# A nanobody against a VOC domain-containing protein

The target, a VOC domain-containing protein: MATEGIEAVFMETHNWGKAAKFFQKLGYELEFATDHNSGQLRHGDGPTLFIAEVPEDQETGMQLVLKVPDADAFRLDPDVEVVTPFEETHFGTRLMTVRDPDGRLWSLQAPGKGEQREGDTDEG

The starting nanobody: EVQLVESGGGLVQAGGSLRLFCAASGFSISSYGMAWLRQAPGKRREWVALIDYRGITDYADSVKDRFTISRDNAKNTVSLQMNSLKPEDTAIYFCARYRLIPTELWGQGTQVTVSS

Co-folded model of the target and the binder:
């Protein structure tokens, strides 16, 4: 199989602090926060929520993220529409974007090349 | 028509500097994060620098302390100051509108070539 199912949700919000508190009241724990009014939460061993603040005049959205164990070994059926091939993210992962038959986008996320950055480690 | 157009690329000696520019049209950058990415020959595209709508920046480790991203919301432009250039910085550099949820907006790219 090409993916291992849903591992995360990317979520946009107009207020990072309120969104984080909302999910903490639902049992999520903050794993880390960034300098960009964003952060990652998890409940138990479940999928993560990565939440980022956007301006009030930008529509908020949610994006499901599928797990890919190894980007270099990943084989995608040629009938799947690829919008963006695997590219490195600033989070230290690799991300591919595909489009489903109804036009919705899906993120496929794999570990980064090596799990360490030079002089900078993100343990997550 | 929504567009991003990069400029300022060229040939430069190792140790030199270049400044790249990205002009946006058809939308205001003031409400968006903006990013620079690059693609070296035979390699996958990698992010280089990010500046969010509040002006907070982030950099890839390989360029930290050498490159500076900035934005000019009044001119609707983003720039990348590249100092202490190395041959491994040789790549096509792309400007992109950054959003956590994937977008399809980036420019055509500008070539930067760093020779020894």
């Amino acid at each position: 199989m090409a993916t291992e199912g849903i591992e995360a949700v990317f979520m946009e919000t107009h207020n990072w602090g309120k969104a984080a508190k909302f999910f903490q009241k639902l049992g999520y724990e903050l794993e880390f926060a960034t300098d960009h009014n964003s952060g990652q939460l998890r409940h138990g061993d479940g999928p993560t929520l990565f939440i980022a603040e956007v301006p009030e005049d930008q529509e908020t959205g949610m994006q499901l993220v599928l797990k890919v164990p190894d980007a270099d070994a990943f084989r995608l059926d040629p009938d799947v529409e690829v919008v963006t091939p695997f590219e490195e993210t600033h989070f230290g992962t690799r991300l591919m974007t595909v489009r489903d038959p109804d036009g919705r986008l899906w993120s496929l996320q794999a570990p980064g090349k090596g799990e360490q950055r030079e002089g900078d480690t993100d343990e997550g | 028509e929504v567009q991003l157009v990069e400029s300022g690329g060229g040939l430069v000696q190792a140790g030199g500097s270049l400044r790249l520019f990205c002009a946006a049209s058809g939308f205001s950058i003031s409400s968006y994060g903006m990013a620079w990415l690059r693609q070296a020959p035979g390699k996958r595209r990698e992010w280089v620098a990010l500046i969010d709508y509040r002006g907070i920046t982030d950099y890839a480790d390989s360029v930290k302390d050498r490159f500076t991203i900035s934005r000019d919301n009044a001119k609707n432009t983003v720039s990348l100051q590249m100092n202490s250039l190395k041959p491994e910085d040789t790549a096509i550099y792309f400007c992109a509108r950054y959003r956590l949820i994937p977008t399809e907006l980036w420019g055509q790219g500008t070539q930067v070539t760093v020779s020894s």

Residues are numbered sequentially along each chain, not by an antibody scheme. All structures and binding outcomes here are computed predictions, and none comes from an experiment.

The site spans strands and loops. The binder's CDR3 loop lies against target Phe10, Phe50, His90 and Phe91, beside the acidic Glu12. Its CDR2 meets target Asp35, His36 and Glu53, CDR1 reaches target Asp57 and Gln58, and the framework touches target Glu87 through His90.

## CDR3 and CDR2 at the aromatic patch and His36

Trial 1 puts leucine in place of Tyr98, arginine in place of Leu100 and proline in place of Thr103. Tyr98 hydrogen-bonds to target His90, Leu100 rests on target Phe10, Phe50 and Phe91, and Thr103 has no lasting contact. The variant shows improved predicted binding, and all three mutations carry forward as the running best.

The binder shifts, with Leu98 still against target His90. Arg100 keeps the phenylalanine contacts, reaches target Gly124 and hydrogen-bonds to the backbone of target Asp122. Arginine plausibly suits this spot because its long stem covers aromatic rings while its charged tip meets the acidic tail, though no mutation is tested alone.

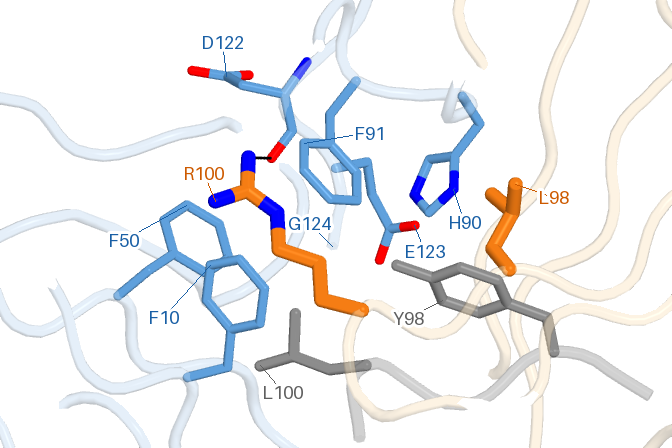
Arginine in place of Leu100 and leucine in place of Tyr98 near target Phe10, Phe50, His90 and Phe91, with old side chains gray, new ones orange and target residues blue. Only one of the repeated predictions is pictured each time, with dashes for its possible hydrogen bonds; the text goes by what most predictions agree on, which may be fewer bonds.

Trial 2 puts serine in place of Asp52, which hydrogen-bonds to target His36, and glycine in place of Arg99, which forms a salt bridge with target Glu12. The predicted grip is far looser. No reliable pose emerges, perhaps because two polar anchors go at once.

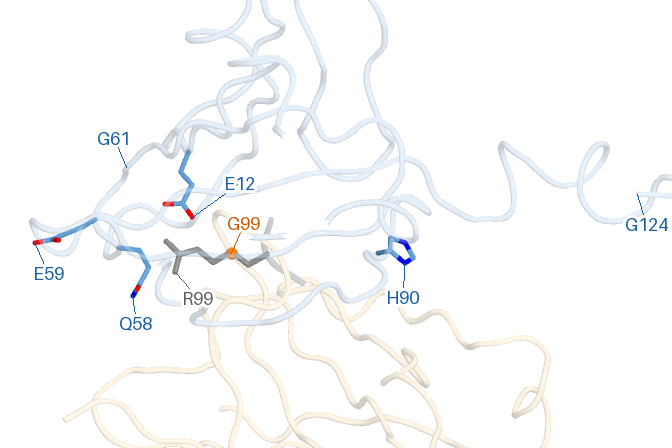
Glycine in place of Arg99, near target Glu12 and Glu59.

Trial 3 tries methionine in place of Ile56 and tyrosine in place of Asp58. Ile56 lies against target His36, which Asp58 only grazes. This pair is flagged as probably far looser than the running best. The binder cannot be placed confidently; longer side chains may crowd the histidine.

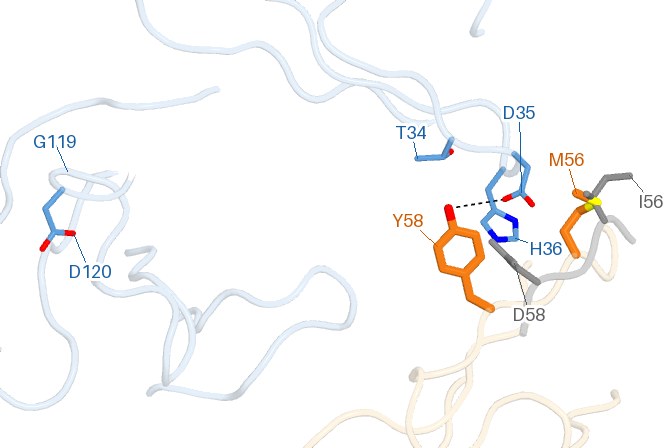
Tyrosine in place of Asp58 and methionine in place of Ile56, near target Asp35 and His36.

Trial 4 combines serine in place of Asp52, the partner of target His36, with glycine in place of Arg100, which covers the target's phenylalanines. The predicted interaction is severely undermined. The pose is uncertain, and glycine presumably leaves the aromatic patch bare.

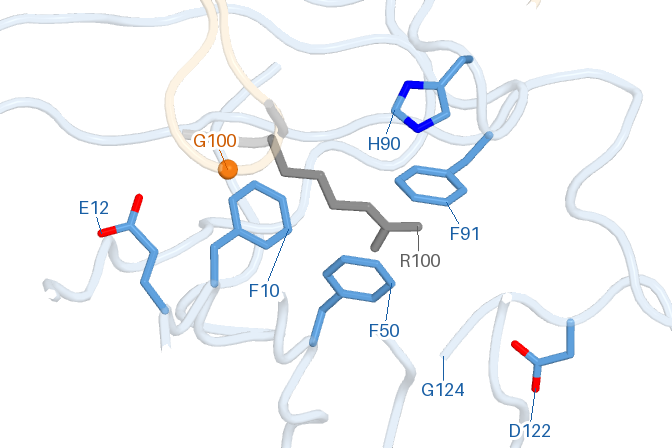
Glycine in place of Arg100, near target Phe10, Phe50 and Phe91.

## CDR1 and the edge beside Thr89

Trial 5 puts isoleucine in place of Met34, which has no steady target contact, and glutamine in place of Glu104, which brushes target Thr89 and His90. The variant shows greatly improved predicted binding and becomes the running best, keeping both mutations.

Gln104 settles against target Thr89, binder Trp106 gains a hydrogen bond to the backbone of target Glu88, and Leu98 takes over target Gly124 from Arg100. Removing a negative charge near target Glu87 and Glu88 probably eases repulsion. Ile34 makes no lasting contact but could help from within the fold.

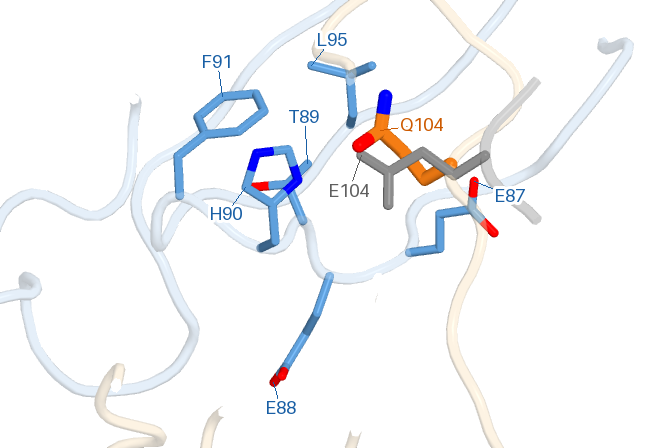
Glutamine in place of Glu104, near target Glu87, Glu88 and Thr89.

Trial 6 puts proline in place of Ser31, which skims target Pro55, Asp57 and Gln58, and glutamate in place of Gln104, the neighbor of target Thr89. The modelled grip is much looser, with no dependable pose. The restored charge may hurt, but earlier designs dock with Glu104, so proline's constraint on CDR1 is also suspect.

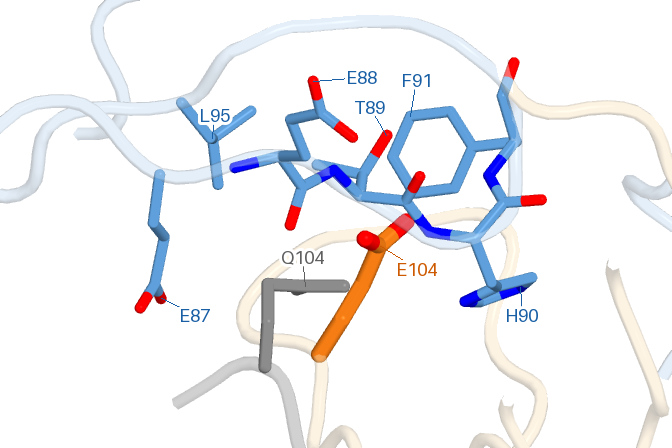
Glutamate in place of Gln104, overlaid on the earlier pose near target Glu88 and Thr89.

Trial 7 tests aspartate in place of Ser31, near target Asp57, and valine in place of Thr57, which just reaches target His36. The flag here is probably far looser than the running best. The binder finds no convincing position. Aspartate could repel target Asp57, but such light contacts hardly explain so large a change.

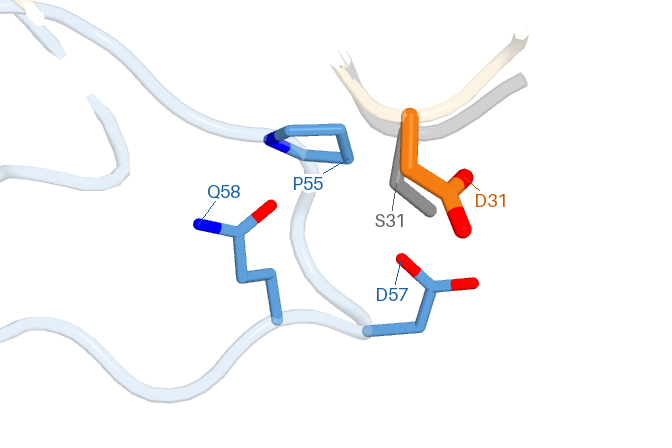
Aspartate in place of Ser31, overlaid on the earlier pose near target Pro55, Asp57 and Gln58.

## CDR2 and the strand contacts of CDR3

Trial 8 puts asparagine in place of Leu50, which lies against target His36 and Glu123, and aspartate in place of Tyr53. That tyrosine hydrogen-bonds to target Glu53 and covers target Val54 and Pro55. Due to these mutations, the predicted interaction is badly undermined, leaving no trustworthy pose. Both remove nonpolar surface, and aspartate likely faces a like charge.

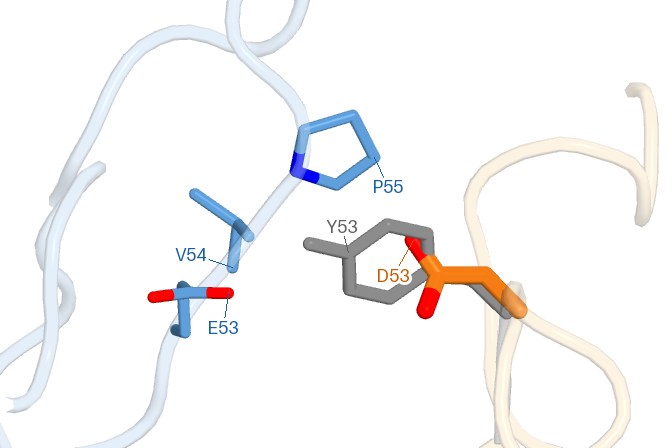
Aspartate in place of Tyr53, overlaid on the earlier pose near target Glu53, Val54 and Pro55.

Trial 9 brings glutamine in place of Tyr53, asparagine in place of Ile56 and tyrosine in place of Ile101. Tyr53 bonds to target Glu53, Ile56 leans on target His36, and Ile101 fits against target Glu12, Gly61, Met62 and Gln63. The variant shows sharply reduced predicted binding and docks without confidence. CDR2 may lose packing while the new tyrosine proves too bulky.

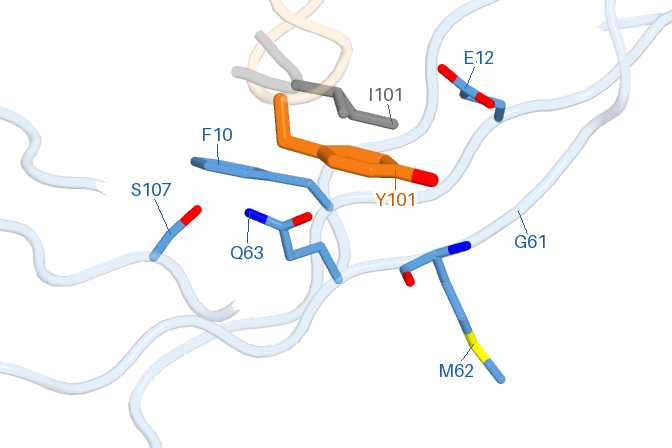
Tyrosine in place of Ile101, near target Glu12, Gly61, Met62 and Gln63.

Trial 10 puts glycine in place of Asp52, tyrosine in place of Arg54 and leucine in place of Ile101. Asp52 bonds to target His36, Arg54 to the backbone of target Asp35, and Ile101 sits along target Gly61 through Gln63. The predicted grip is looser.

Gly52 loses contact, Tyr54 only grazes target Asn37 and Glu53, and Leu101 trades target Met62 for Phe10. Arg100 also loses the salt bridge it makes with target Asp122 in the running best. These polar losses probably matter. Yet a pose survives without Asp52, so its removal alone may not explain trials 2 and 4.

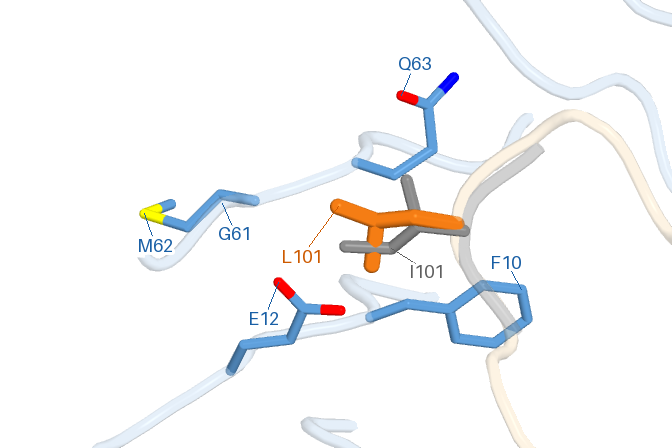
Leucine in place of Ile101, near target Phe10, Glu12, Gly61 and Gln63.

Trial 11 uses glycine in place of Ser31, alanine in place of Thr57 and serine in place of Arg100. The first two lightly touch the target's loops, while Arg100 spans the phenylalanines and pairs with target Asp122. This set is flagged as probably far looser than the running best. Ser100 reaches only target Phe50. Binder Ile101 and Pro102 pick up target Phe10, apparently without compensating.

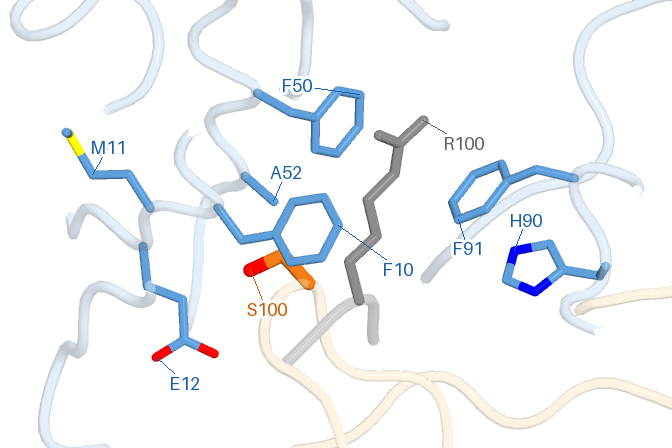
Serine in place of Arg100, near target Phe10, Phe50 and Phe91.

## The loops around His36 and His90

Trial 12 puts histidine in place of Arg54, which bonds to the backbone of target Asp35, and leucine in place of Ala96, which grazes target His90. The predicted interaction is undermined. Like tyrosine, His54 fails to keep the backbone bond. Leu96 presses against target His90, but binder Trp106 loses its hold on target Glu88 through His90, suggesting that the added bulk displaces it.

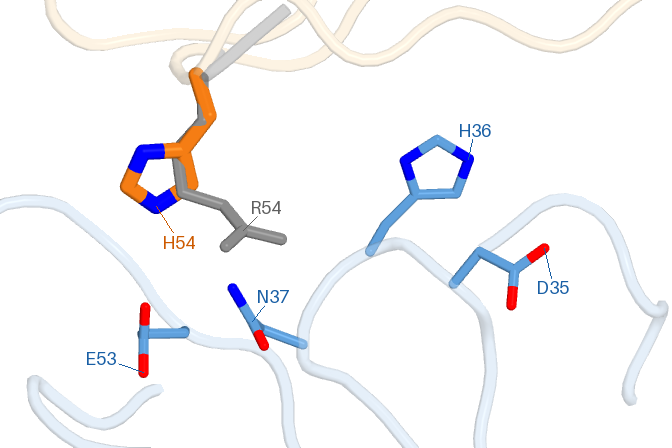
Histidine in place of Arg54, near target Asp35, Asn37 and Glu53.

Trial 13 tries asparagine in place of Asp52, bonded to target His36, and glycine in place of Arg97, which makes a backbone hydrogen bond with target His90. The variant shows greatly reduced predicted binding. Asn52 only brushes its histidine and Gly97 loses contact, although binder Arg54 gains a salt bridge to target Glu53. Aspartate's charge may matter, and glycine may slacken CDR3.

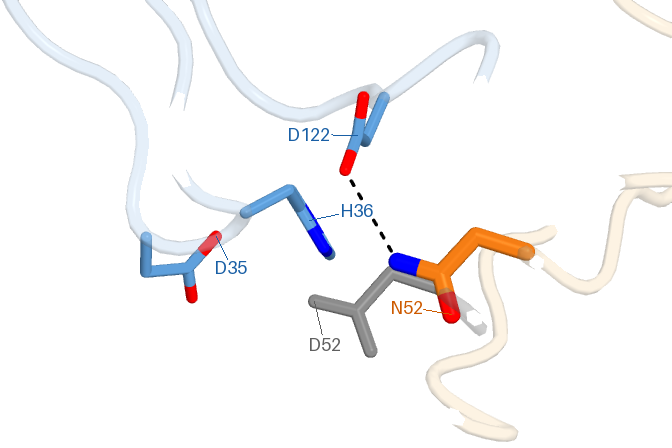
Asparagine in place of Asp52, near target Asp35 and His36.

## The CDR3 face and its CDR2 neighbors

Trial 14 puts arginine in place of Thr57, at the fringe of target His36, and isoleucine in place of Arg100, which joins the aromatic patch to target Asp122. The computed grip is far looser. Arg57 remains peripheral. Ile100 keeps target Phe10 and Phe50 but misses Phe91 and Asp122, suggesting that nonpolar packing cannot replace arginine's reach and charge.

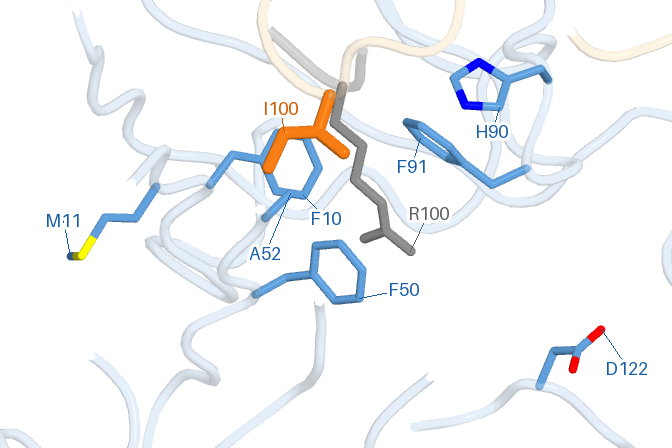
Isoleucine in place of Arg100, near target Phe10, Phe50, Phe91 and Asp122.

Trial 15 puts phenylalanine in place of Leu50, lysine in place of Arg97 and valine in place of Ile101. These touch, respectively, target His36 and Glu123, target His90, and target Glu12 and Gly61 through Gln63. The trio is flagged as probably far looser than the running best.

The binder shifts. Its Phe50 moves to target His90, Lys97 loses contact and Tyr53 loses its bond to target Glu53. Val101 keeps isoleucine's partners, so the other two mutations seem likelier causes.

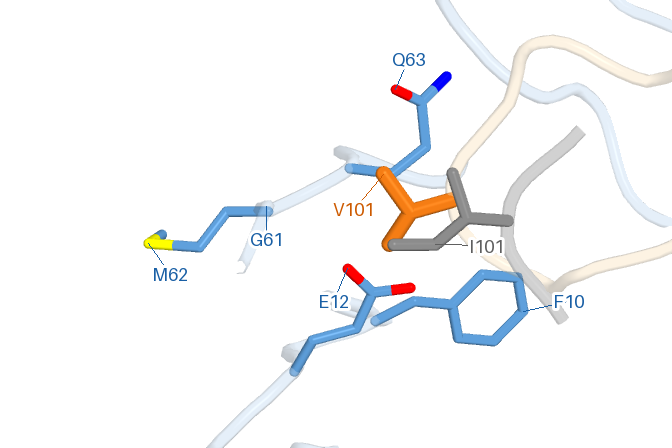
Valine in place of Ile101, near target Phe10, Glu12 and Gln63.

Trial 16 combines serine in place of Ile56, tyrosine in place of Leu98 and glycine in place of Arg100. The old residues cover, respectively, target His36, target His90 and Gly124, and the phenylalanines. The predicted interaction is severely undermined, with no credible pose. Since the starting design docks with Tyr98, the two shortened side chains look more responsible.

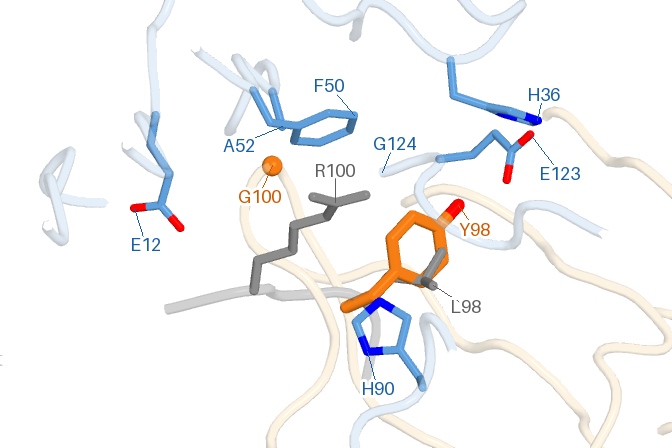
Glycine in place of Arg100 and tyrosine in place of Leu98, overlaid on the earlier pose near target Phe50, His90 and Gly124.

## The whole interface

The overall best comes from trial 5 and carries Ile34, Leu98, Arg100, Pro103 and Gln104. It is predicted to bind far better than the start, with moderate confidence in the modelled interface.

Its sequence: EVQLVESGGGLVQAGGSLRLFCAASGFSISSYGIAWLRQAPGKRREWVALIDYRGITDYADSVKDRFTISRDNAKNTVSLQMNSLKPEDTAIYFCARLRRIPPQLWGQGTQVTVSS

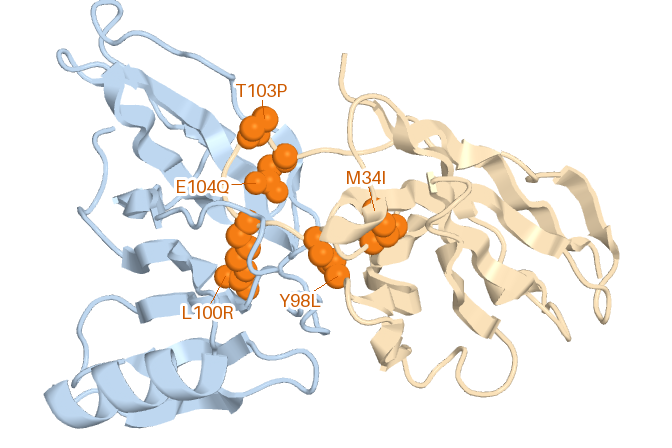
The final complex, with the target pale blue, the binder pale orange and side chains that differ from the start as orange spheres.

Because mutations always come in groups, preferences at single positions remain inferences. In CDR3, the predictions favor a long, positive side chain at 100, covering the target's phenylalanines and reaching target Asp122. They also favor Arg99 opposite target Glu12 and a compact aliphatic residue at 101. Around target Thr89 and His90, they favor Arg97, Leu98, neutral Gln104 and a small residue at 96 that leaves room for Trp106.

In CDR2, the predictions favor aliphatic Leu50 and Ile56 with Asp52 around target His36, aromatic Tyr53 beside target Glu53, and Arg54 reaching the backbone of target Asp35. They disfavor shortening these anchors, crowding the histidines and adding negative charge beside the target's acidic residues.